# Reading an antibody interface with SdhE

The target is FAD assembly factor SdhE from an unclassified Phenylobacterium.

Target sequence: MTTQDDARLKKLKLRAWRRGFREADLILGPFADKHVPTFDPAELDWFEALLNQPDQDLYDWILERQATPSEFDGPLMSKLKAFRDEAHKGISPKGQAESGAGDQDG

Starting Fv, with heavy (HC) and light (LC) chains each numbered sequentially: VH: QVQLVQSGAEVKKPGSSVKVSCKASGYTFTSYGISWVRQAPGQGLEWMGRIYPKSGDTNYAQKFQGRVTITADKSTSTAYMELSSLRSEDTAVYYCARPPENEESSENLGYWGQGTTVTVSS VL: QSVLTQPPSASGTPGQRVTISCSGSSSLGDDFLVNWYQQLPGTAPKLLIYRDDPRPRGVPDRFSGSKSGTSASLAISGLQSEDEADYYCAAWDTSSYAIVFGGGIKLTVL

Computed backbone of the complex, before any changes:
Amino acid sequence: MTTQDDARLKKLKLRAWRRGFREADLILGPFADKHVPTFDPAELDWFEALLNQPDQDLYDWILERQATPSEFDGPLMSKLKAFRDEAHKGISPKGQAESGAGDQDG
Amino acid sequence: QVQLVQSGAEVKKPGSSVKVSCKASGYTFTSYGISWVRQAPGQGLEWMGRIYPKSGDTNYAQKFQGRVTITADKSTSTAYMELSSLRSEDTAVYYCARPPENEESSENLGYWGQGTTVTVSS
Amino acid sequence: QSVLTQPPSASGTPGQRVTISCSGSSSLGDDFLVNWYQQLPGTAPKLLIYRDDPRPRGVPDRFSGSKSGTSASLAISGLQSEDEADYYCAAWDTSSYAIVFGGGIKLTVL
């Protein structure tokens, strides 16, 4: 891991936390904190490309309101969706109960 | 090609309201937030607020909370900004803007409308 | 108290390199991402630099961004008369949940 790699990881975490779309930030921020430090270069490239996508589309993919495009579908998107379930606490497989509280920075 | 075309100039009296439109074309309207930014004569840029057209969710800068209402009509791909209780210091050019493709979330304003001049005078 | 502070003006001559600065207040935290906008007289702003240093398609590479700590810089090399404009830095301010702009800097090309 080089100094440039450290700078890239730091900036990706900032981007995940500070999109300015609260609902997405509250999923992507904590996900980045937990997983980005262990990503290989291909995984980092995937995450960076994902963060470039429009807020509403990205959020709808994560919440499965819209099908994930094939270029982003795969193991990392599945991991992100599983993280969404854990972050929401009590989310059932069929969307029965959701966690009662959003976690917000600020 | 992405375009944001705004309604024409307005002259208003203090205490009234103004509603500016921003018609979007050349992209999927519901994919991007629309921000409103104003600029008083000889002054800097000031962000007023934003709407996500798909959900209708809005957020407003604290300075404008209670006076600004931002809406969107998905059927016409048009966003609106209404500012009430106008004062002379609300004289400004009002812009709508959205993020660029594939480059960032709503915090980067890559496409801008041409601007709508609103003059508030008695 | 401005969240983003810019000097009011700068100047240069054609062919020079000029640097335009932007300082963030502590309310933005230890680090933040800066966007730069160019506004030619009588026109809408144009996104010039995003996330500190990448350029949107169509922006010449003589415009470059950099950031060190809470201080951001926009450098313009090979200065041209058409670069005479107002330049704004901007950032997302999580504490106020808003985009904040610097006060702008008027660049004059002599």

All structures here are predicted, and every binding outcome is computed from them rather than measured.

## The second loops and their neighbours

Is complex formation predicted to be favoured or disfavoured by HC K54→R with LC P54→E?

Result: Favoured, and both substitutions are kept. HC K54 forms a salt bridge with target D60 and rests against Q56. Arginine keeps both contacts, adding a bridge to target D57 and a hydrogen bond to the Q56 backbone, as its broad charged head allows. LC E54 pairs with target K11, where proline had no steady contact, although LC D52 loses its own bridge to that lysine. Either substitution could supply the gain.

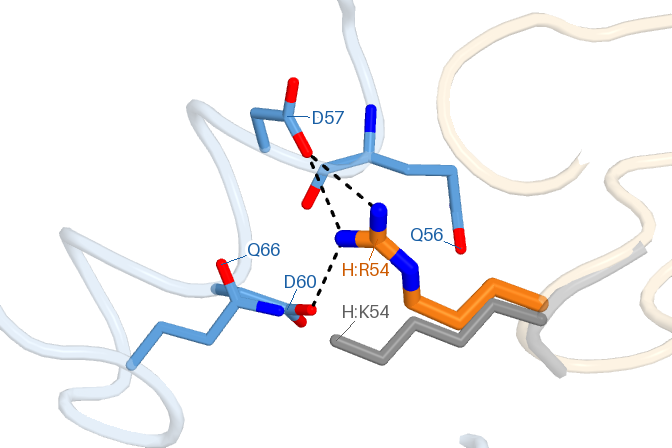
HC K54→R, with the old side chain gray, the new one orange, and target Q56, D57 and D60 blue. In every panel, a dashed line is a polar contact in that particular model; the text counts only contacts that most of the models share.

Would you expect HC S55→R with HC S105→F to make a weaker binder?

Result: Yes, far weaker in the prediction, so both are dropped. HC S55 only grazes target Q56, while HC S105 sits against target D55. The variant cannot be placed reliably, so its contacts are unknown. Crowding is plausible when two small serines become bulky residues.

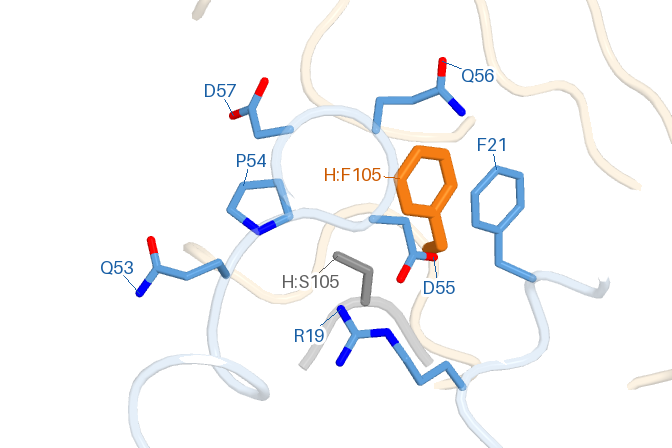
HC S105→F near target R19, F21 and D55, with the variant laid onto the earlier design's pose.

## Around the target's charged patches

How would you characterise the impact of LC D31→W and LC Y97→E on the bound state?

Result: The modelled bound state is greatly destabilised, and neither is kept. LC W31 still lies against target K10 and L14, but loses aspartate's salt bridge to K10 and backbone hydrogen bond to R18. LC E97 gives up tyrosine's packing and hydrogen bond at target R22. Both sites lose polar contacts, so either may contribute.

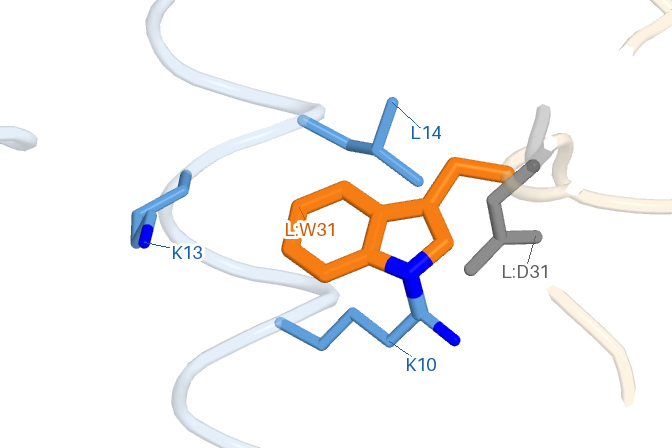
LC D31→W beside target K10, K13 and L14.

Which better describes the variant with HC E104→Y and LC D31→R: stronger than the best design so far, or weaker?

Result: A weaker predicted binder, which is set aside. HC 104 trades a salt bridge with target R15 for packing on Q53 and P54, while HC S31 and HC Y32 lose their hold on target P54. LC R31 cannot pair with target K10, although LC D30 takes over that role. The tyrosine may be displacing the first HC loop.

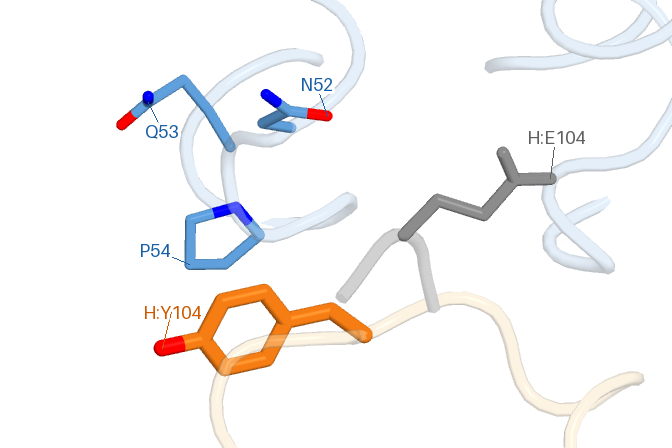
HC E104→Y near target N52, Q53 and P54, with the old binder laid onto the new pose.

Do HC R54→L and LC E54→W favour or disfavour complex formation?

Result: Formation is predicted to be strongly disfavoured, so the charged residues stay. Leucine cannot reproduce arginine's bridges to target D57 and D60, nor tryptophan the glutamate's bridge to target K11. Lost charge pairing is a likely cause, but there is no trustworthy pose to check.

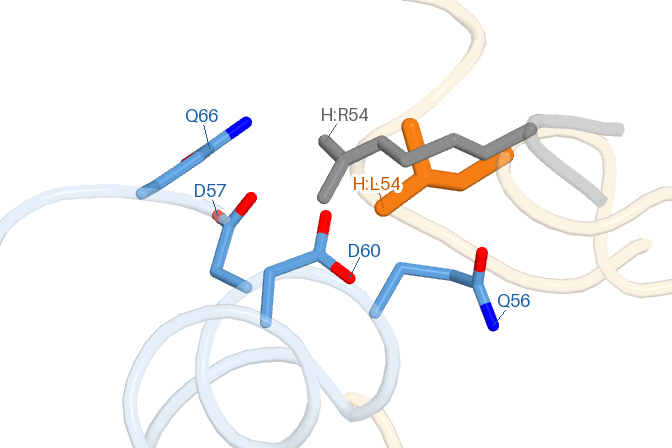
HC R54→L near target Q56, D57 and D60, with the variant overlaid on the earlier design's pose.

## The third HC loop and its surroundings

Might HC S105→R with LC F32→H weaken binding?

Result: Yes, predicted binding is weaker, and both are dropped. HC R105 turns serine's simple contact with target D55 into a salt bridge and bonds to the R19 backbone, but also brings its positive charge close to R19. LC 32 stays marginal, while its neighbour LC D31 loses its bridge to target K10. These costs may outweigh the new pairing.

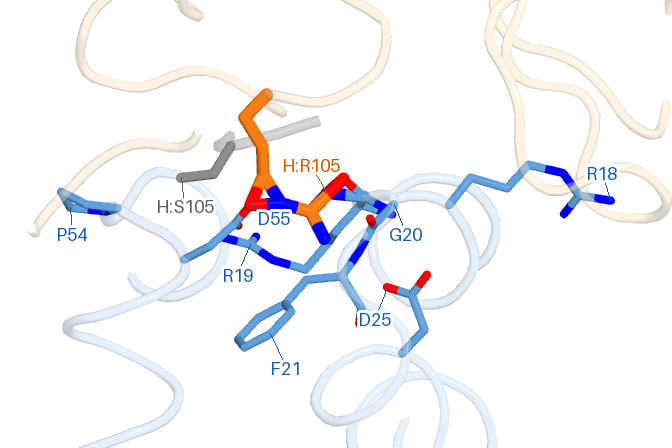
HC S105→R among target R18, R19, F21 and D55.

What do HC E103→S and HC E104→S do to the bound state?

Result: The computed bound state is stabilised, and both serines are carried forward. HC 103 loses a backbone hydrogen bond with target N52, and HC 104 loses its salt bridge with target R15, so the contacts do not explain the gain. One possibility is that this acidic loop repels itself less with fewer glutamates.

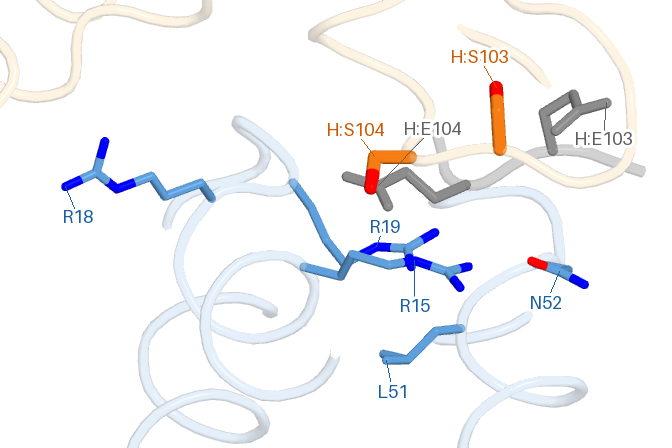
HC E103→S and HC E104→S near target R15, R19 and N52.

Is the variant with HC S105→V, LC L33→F and LC Y97→L stronger or weaker than the best design so far?

Result: Neither; it is predicted to bind about equally and is not adopted. HC V105 bonds to target D55 through its backbone, replacing serine's side-chain bond. LC F33 covers target K11, L14 and R15 as leucine did. LC L97 loses tyrosine's hydrogen bonds to the target backbone from G20 to R22, though new bonds from HC N102 and HC S104 may compensate.

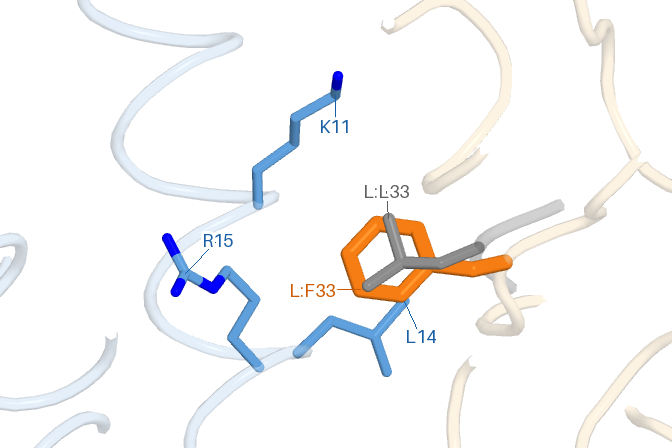
LC L33→F beside target K11, L14 and R15.

Is complex formation favoured or disfavoured by HC S31→T with HC S104→E?

Result: Neither; predicted formation is essentially unaffected, and the serines stay. HC T31 still touches target P54 but loses the hydrogen bond to target D57. HC E104 engages target R19, where serine had no steady contact, while HC S106 loses bonds to the target backbone. Glutamate does not recover its earlier bridge to target R15, a reminder that contacts depend on context.

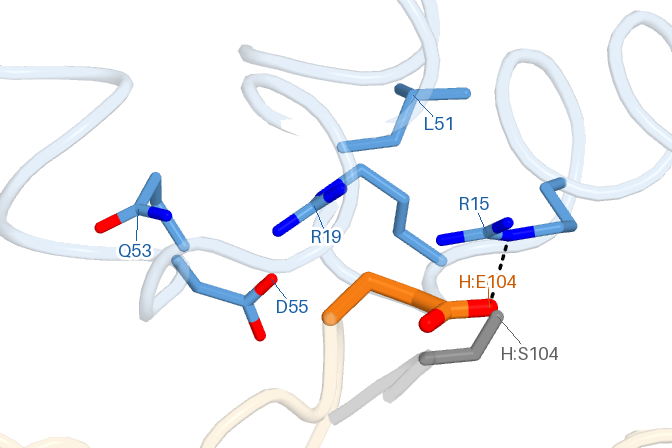
HC S104→E near target R15, R19 and D55.

Would HC N102→V with HC S106→H make this a weaker binder?

Result: Yes, a weaker one is predicted, so neither is kept. HC V102 only brushes target N52, against which asparagine packed. HC H106 retains a backbone bond with target R19 but loses serine's side-chain bonds to the R19 and G20 backbone. A small hydroxyl probably suits this target loop better than a ring.

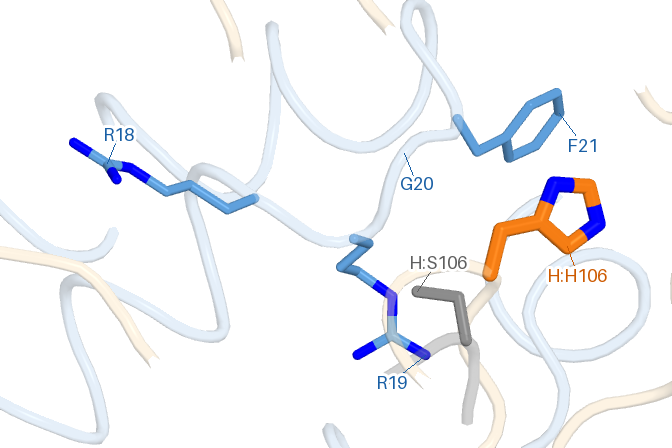
HC S106→H beside target R18, R19, G20 and F21.

How does the bound state respond to HC S104→G, HC E107→T and LC R51→D?

Result: It is stabilised in the model, and all three are carried forward. LC R51 held a positive charge near target K11 and R15; aspartate removes that repulsion and bridges to R15. Unlike serine, HC G104 bonds through its backbone to target R19 and N52, perhaps helped by glycine's flexibility. HC 107 remains peripheral, while HC S106 shifts its bonds to target D55. The charge reversal is an attractive explanation, but no substitution is tested alone.

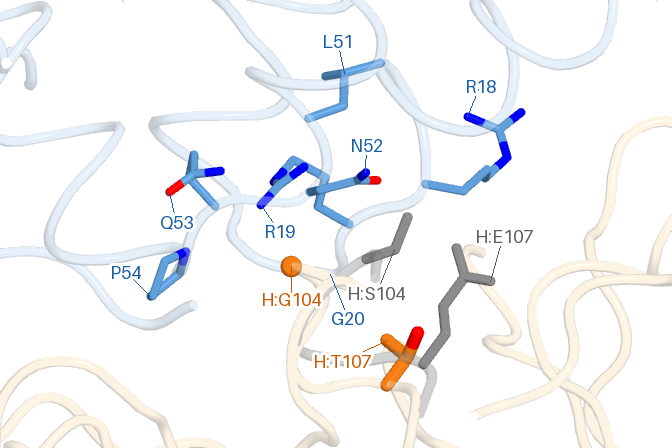
HC S104→G and HC E107→T near target R19, G20 and N52, with the old binder laid onto the new pose.

## Across the HC face

Which describes the variant with HC S31→N, HC R54→I and HC D57→E: stronger than the best design so far, or weaker?

Result: Weaker, by prediction, and it is set aside. HC I54 still touches target Q56 but loses arginine's hydrogen bond there and its bridges to target D57 and D60. HC N31 loosens serine's contacts with target P54 and D57, and HC E57 remains an acid beside target E23. Once again, an aliphatic residue at HC 54 accompanies a poorer outcome.

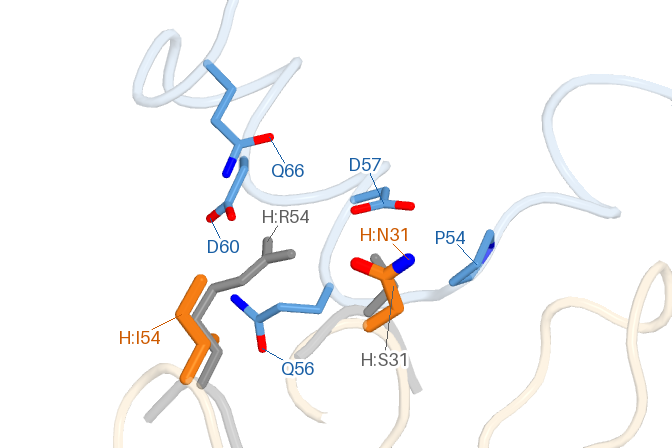
HC R54→I and HC S31→N near target P54, Q56, D57 and D60.

Do you expect HC D57→K with HC N59→L to weaken binding?

Result: Not weaker, just about equivalent in the prediction, and neither is adopted. HC K57 replaces repulsion from target E23 with a salt bridge and touches target D103. HC L59 grazes target G20, where asparagine had no steady contact. The improved pairing brings no clear benefit, perhaps because water competes for these charges.

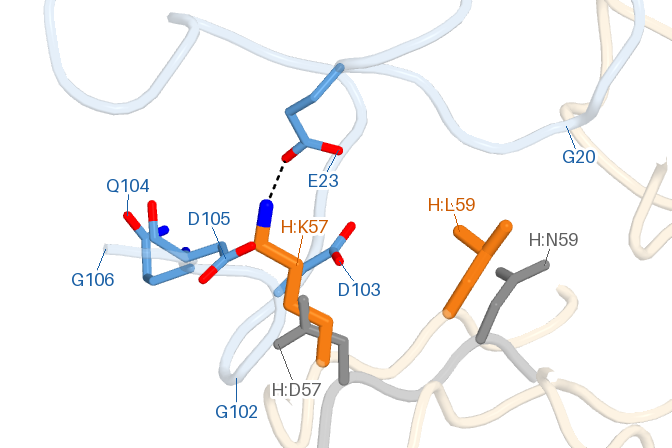
HC D57→K and HC N59→L near target G20, E23 and D103.

How would you describe the effect of HC Y32→F and HC G104→R on the bound state?

Result: The predicted bound state is destabilised, so both are dropped. HC F32 rests on target P54 as tyrosine did. HC R104 loses glycine's backbone bonds to target R19 and N52 and lies against Q53 and P54 instead. HC Y104 made those same contacts, which suggests that bulk directed there is costly.

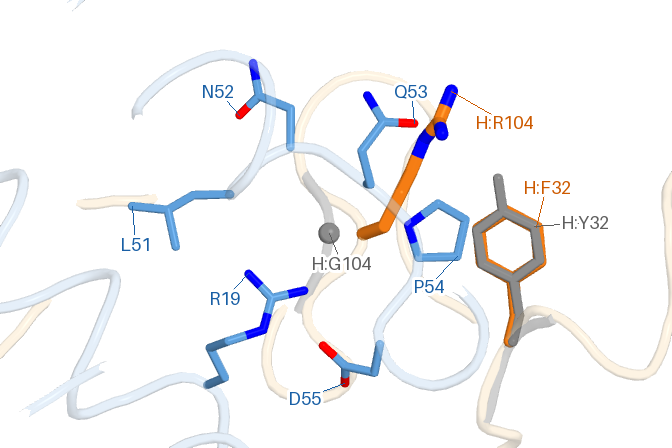
HC G104→R and HC Y32→F near target R19, N52, Q53 and P54.

With HC R50→L, HC N102→Y and LC L33→I, is the variant stronger or weaker than the best design so far?

Result: Neither; computed binding is about the same, and it is not adopted. HC L50 loses arginine's hydrogen bond to the target G20 backbone, HC 102 stays marginal, and LC I33 preserves the packing on target L14 and R15. LC E54 also loses its bridge to target K11, while LC W92 replaces LC T94 against target R18. The contacts leave unclear why the losses cost so little.

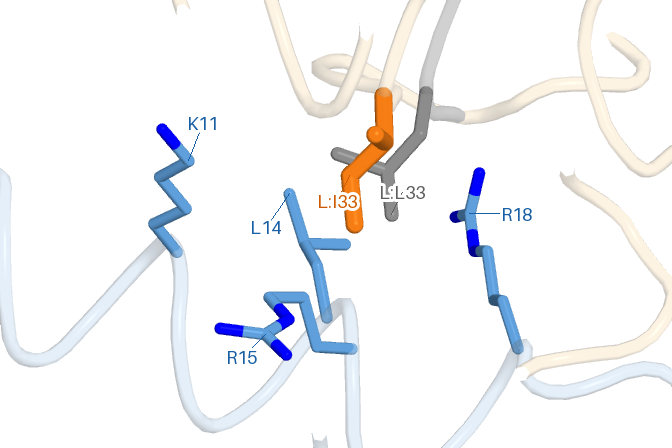
LC L33→I beside target K11, L14, R15 and R18.

## The whole interface

The best design overall carries HC K54→R, E103→S, E104→G and E107→T, with LC R51→D and P54→E. It is predicted to bind far better than the start, and its interface is confidently modelled.

Final sequences: VH: QVQLVQSGAEVKKPGSSVKVSCKASGYTFTSYGISWVRQAPGQGLEWMGRIYPRSGDTNYAQKFQGRVTITADKSTSTAYMELSSLRSEDTAVYYCARPPENSGSSTNLGYWGQGTTVTVSS VL: QSVLTQPPSASGTPGQRVTISCSGSSSLGDDFLVNWYQQLPGTAPKLLIYDDDERPRGVPDRFSGSKSGTSASLAISGLQSEDEADYYCAAWDTSSYAIVFGGGIKLTVL

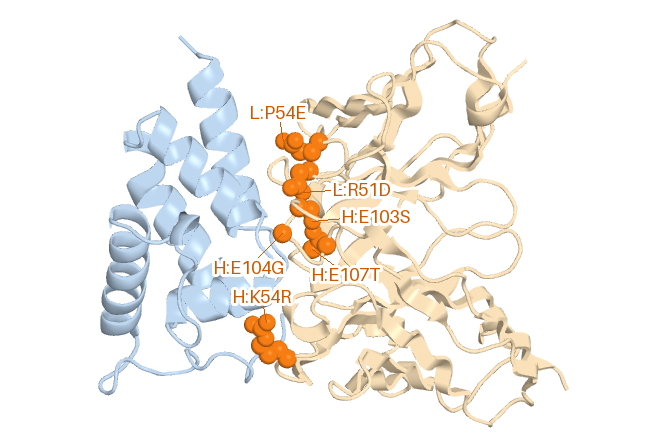
The final complex, with the target pale blue, the binder pale orange and side chains that differ from the start as orange spheres.

What, then, does SdhE want from a binder? Because substitutions come in groups, each preference is an inference. The predictions favour charges that complement opposing patches: arginine at HC 54 facing target D57 and D60, and acids at LC 51, 53 and 54 facing target K11 and R15.

They also favour small residues at HC 103 to 106, where glycine and serines can hydrogen-bond to target R19, N52 and D55. Packing comes from HC S31 and HC Y32 on target P54, a hydrophobic LC 33 on target L14 and R15, and LC W92 and LC Y97 along target G20 to R22, although that last tyrosine appears replaceable by leucine.

The predictions argue against aliphatic residues at HC 54, aromatic residues or arginine within HC 104 to 106, and tryptophan or arginine in place of LC D31. Nor do they reward every added salt bridge: neighbouring charges and room for the loop appear to matter too.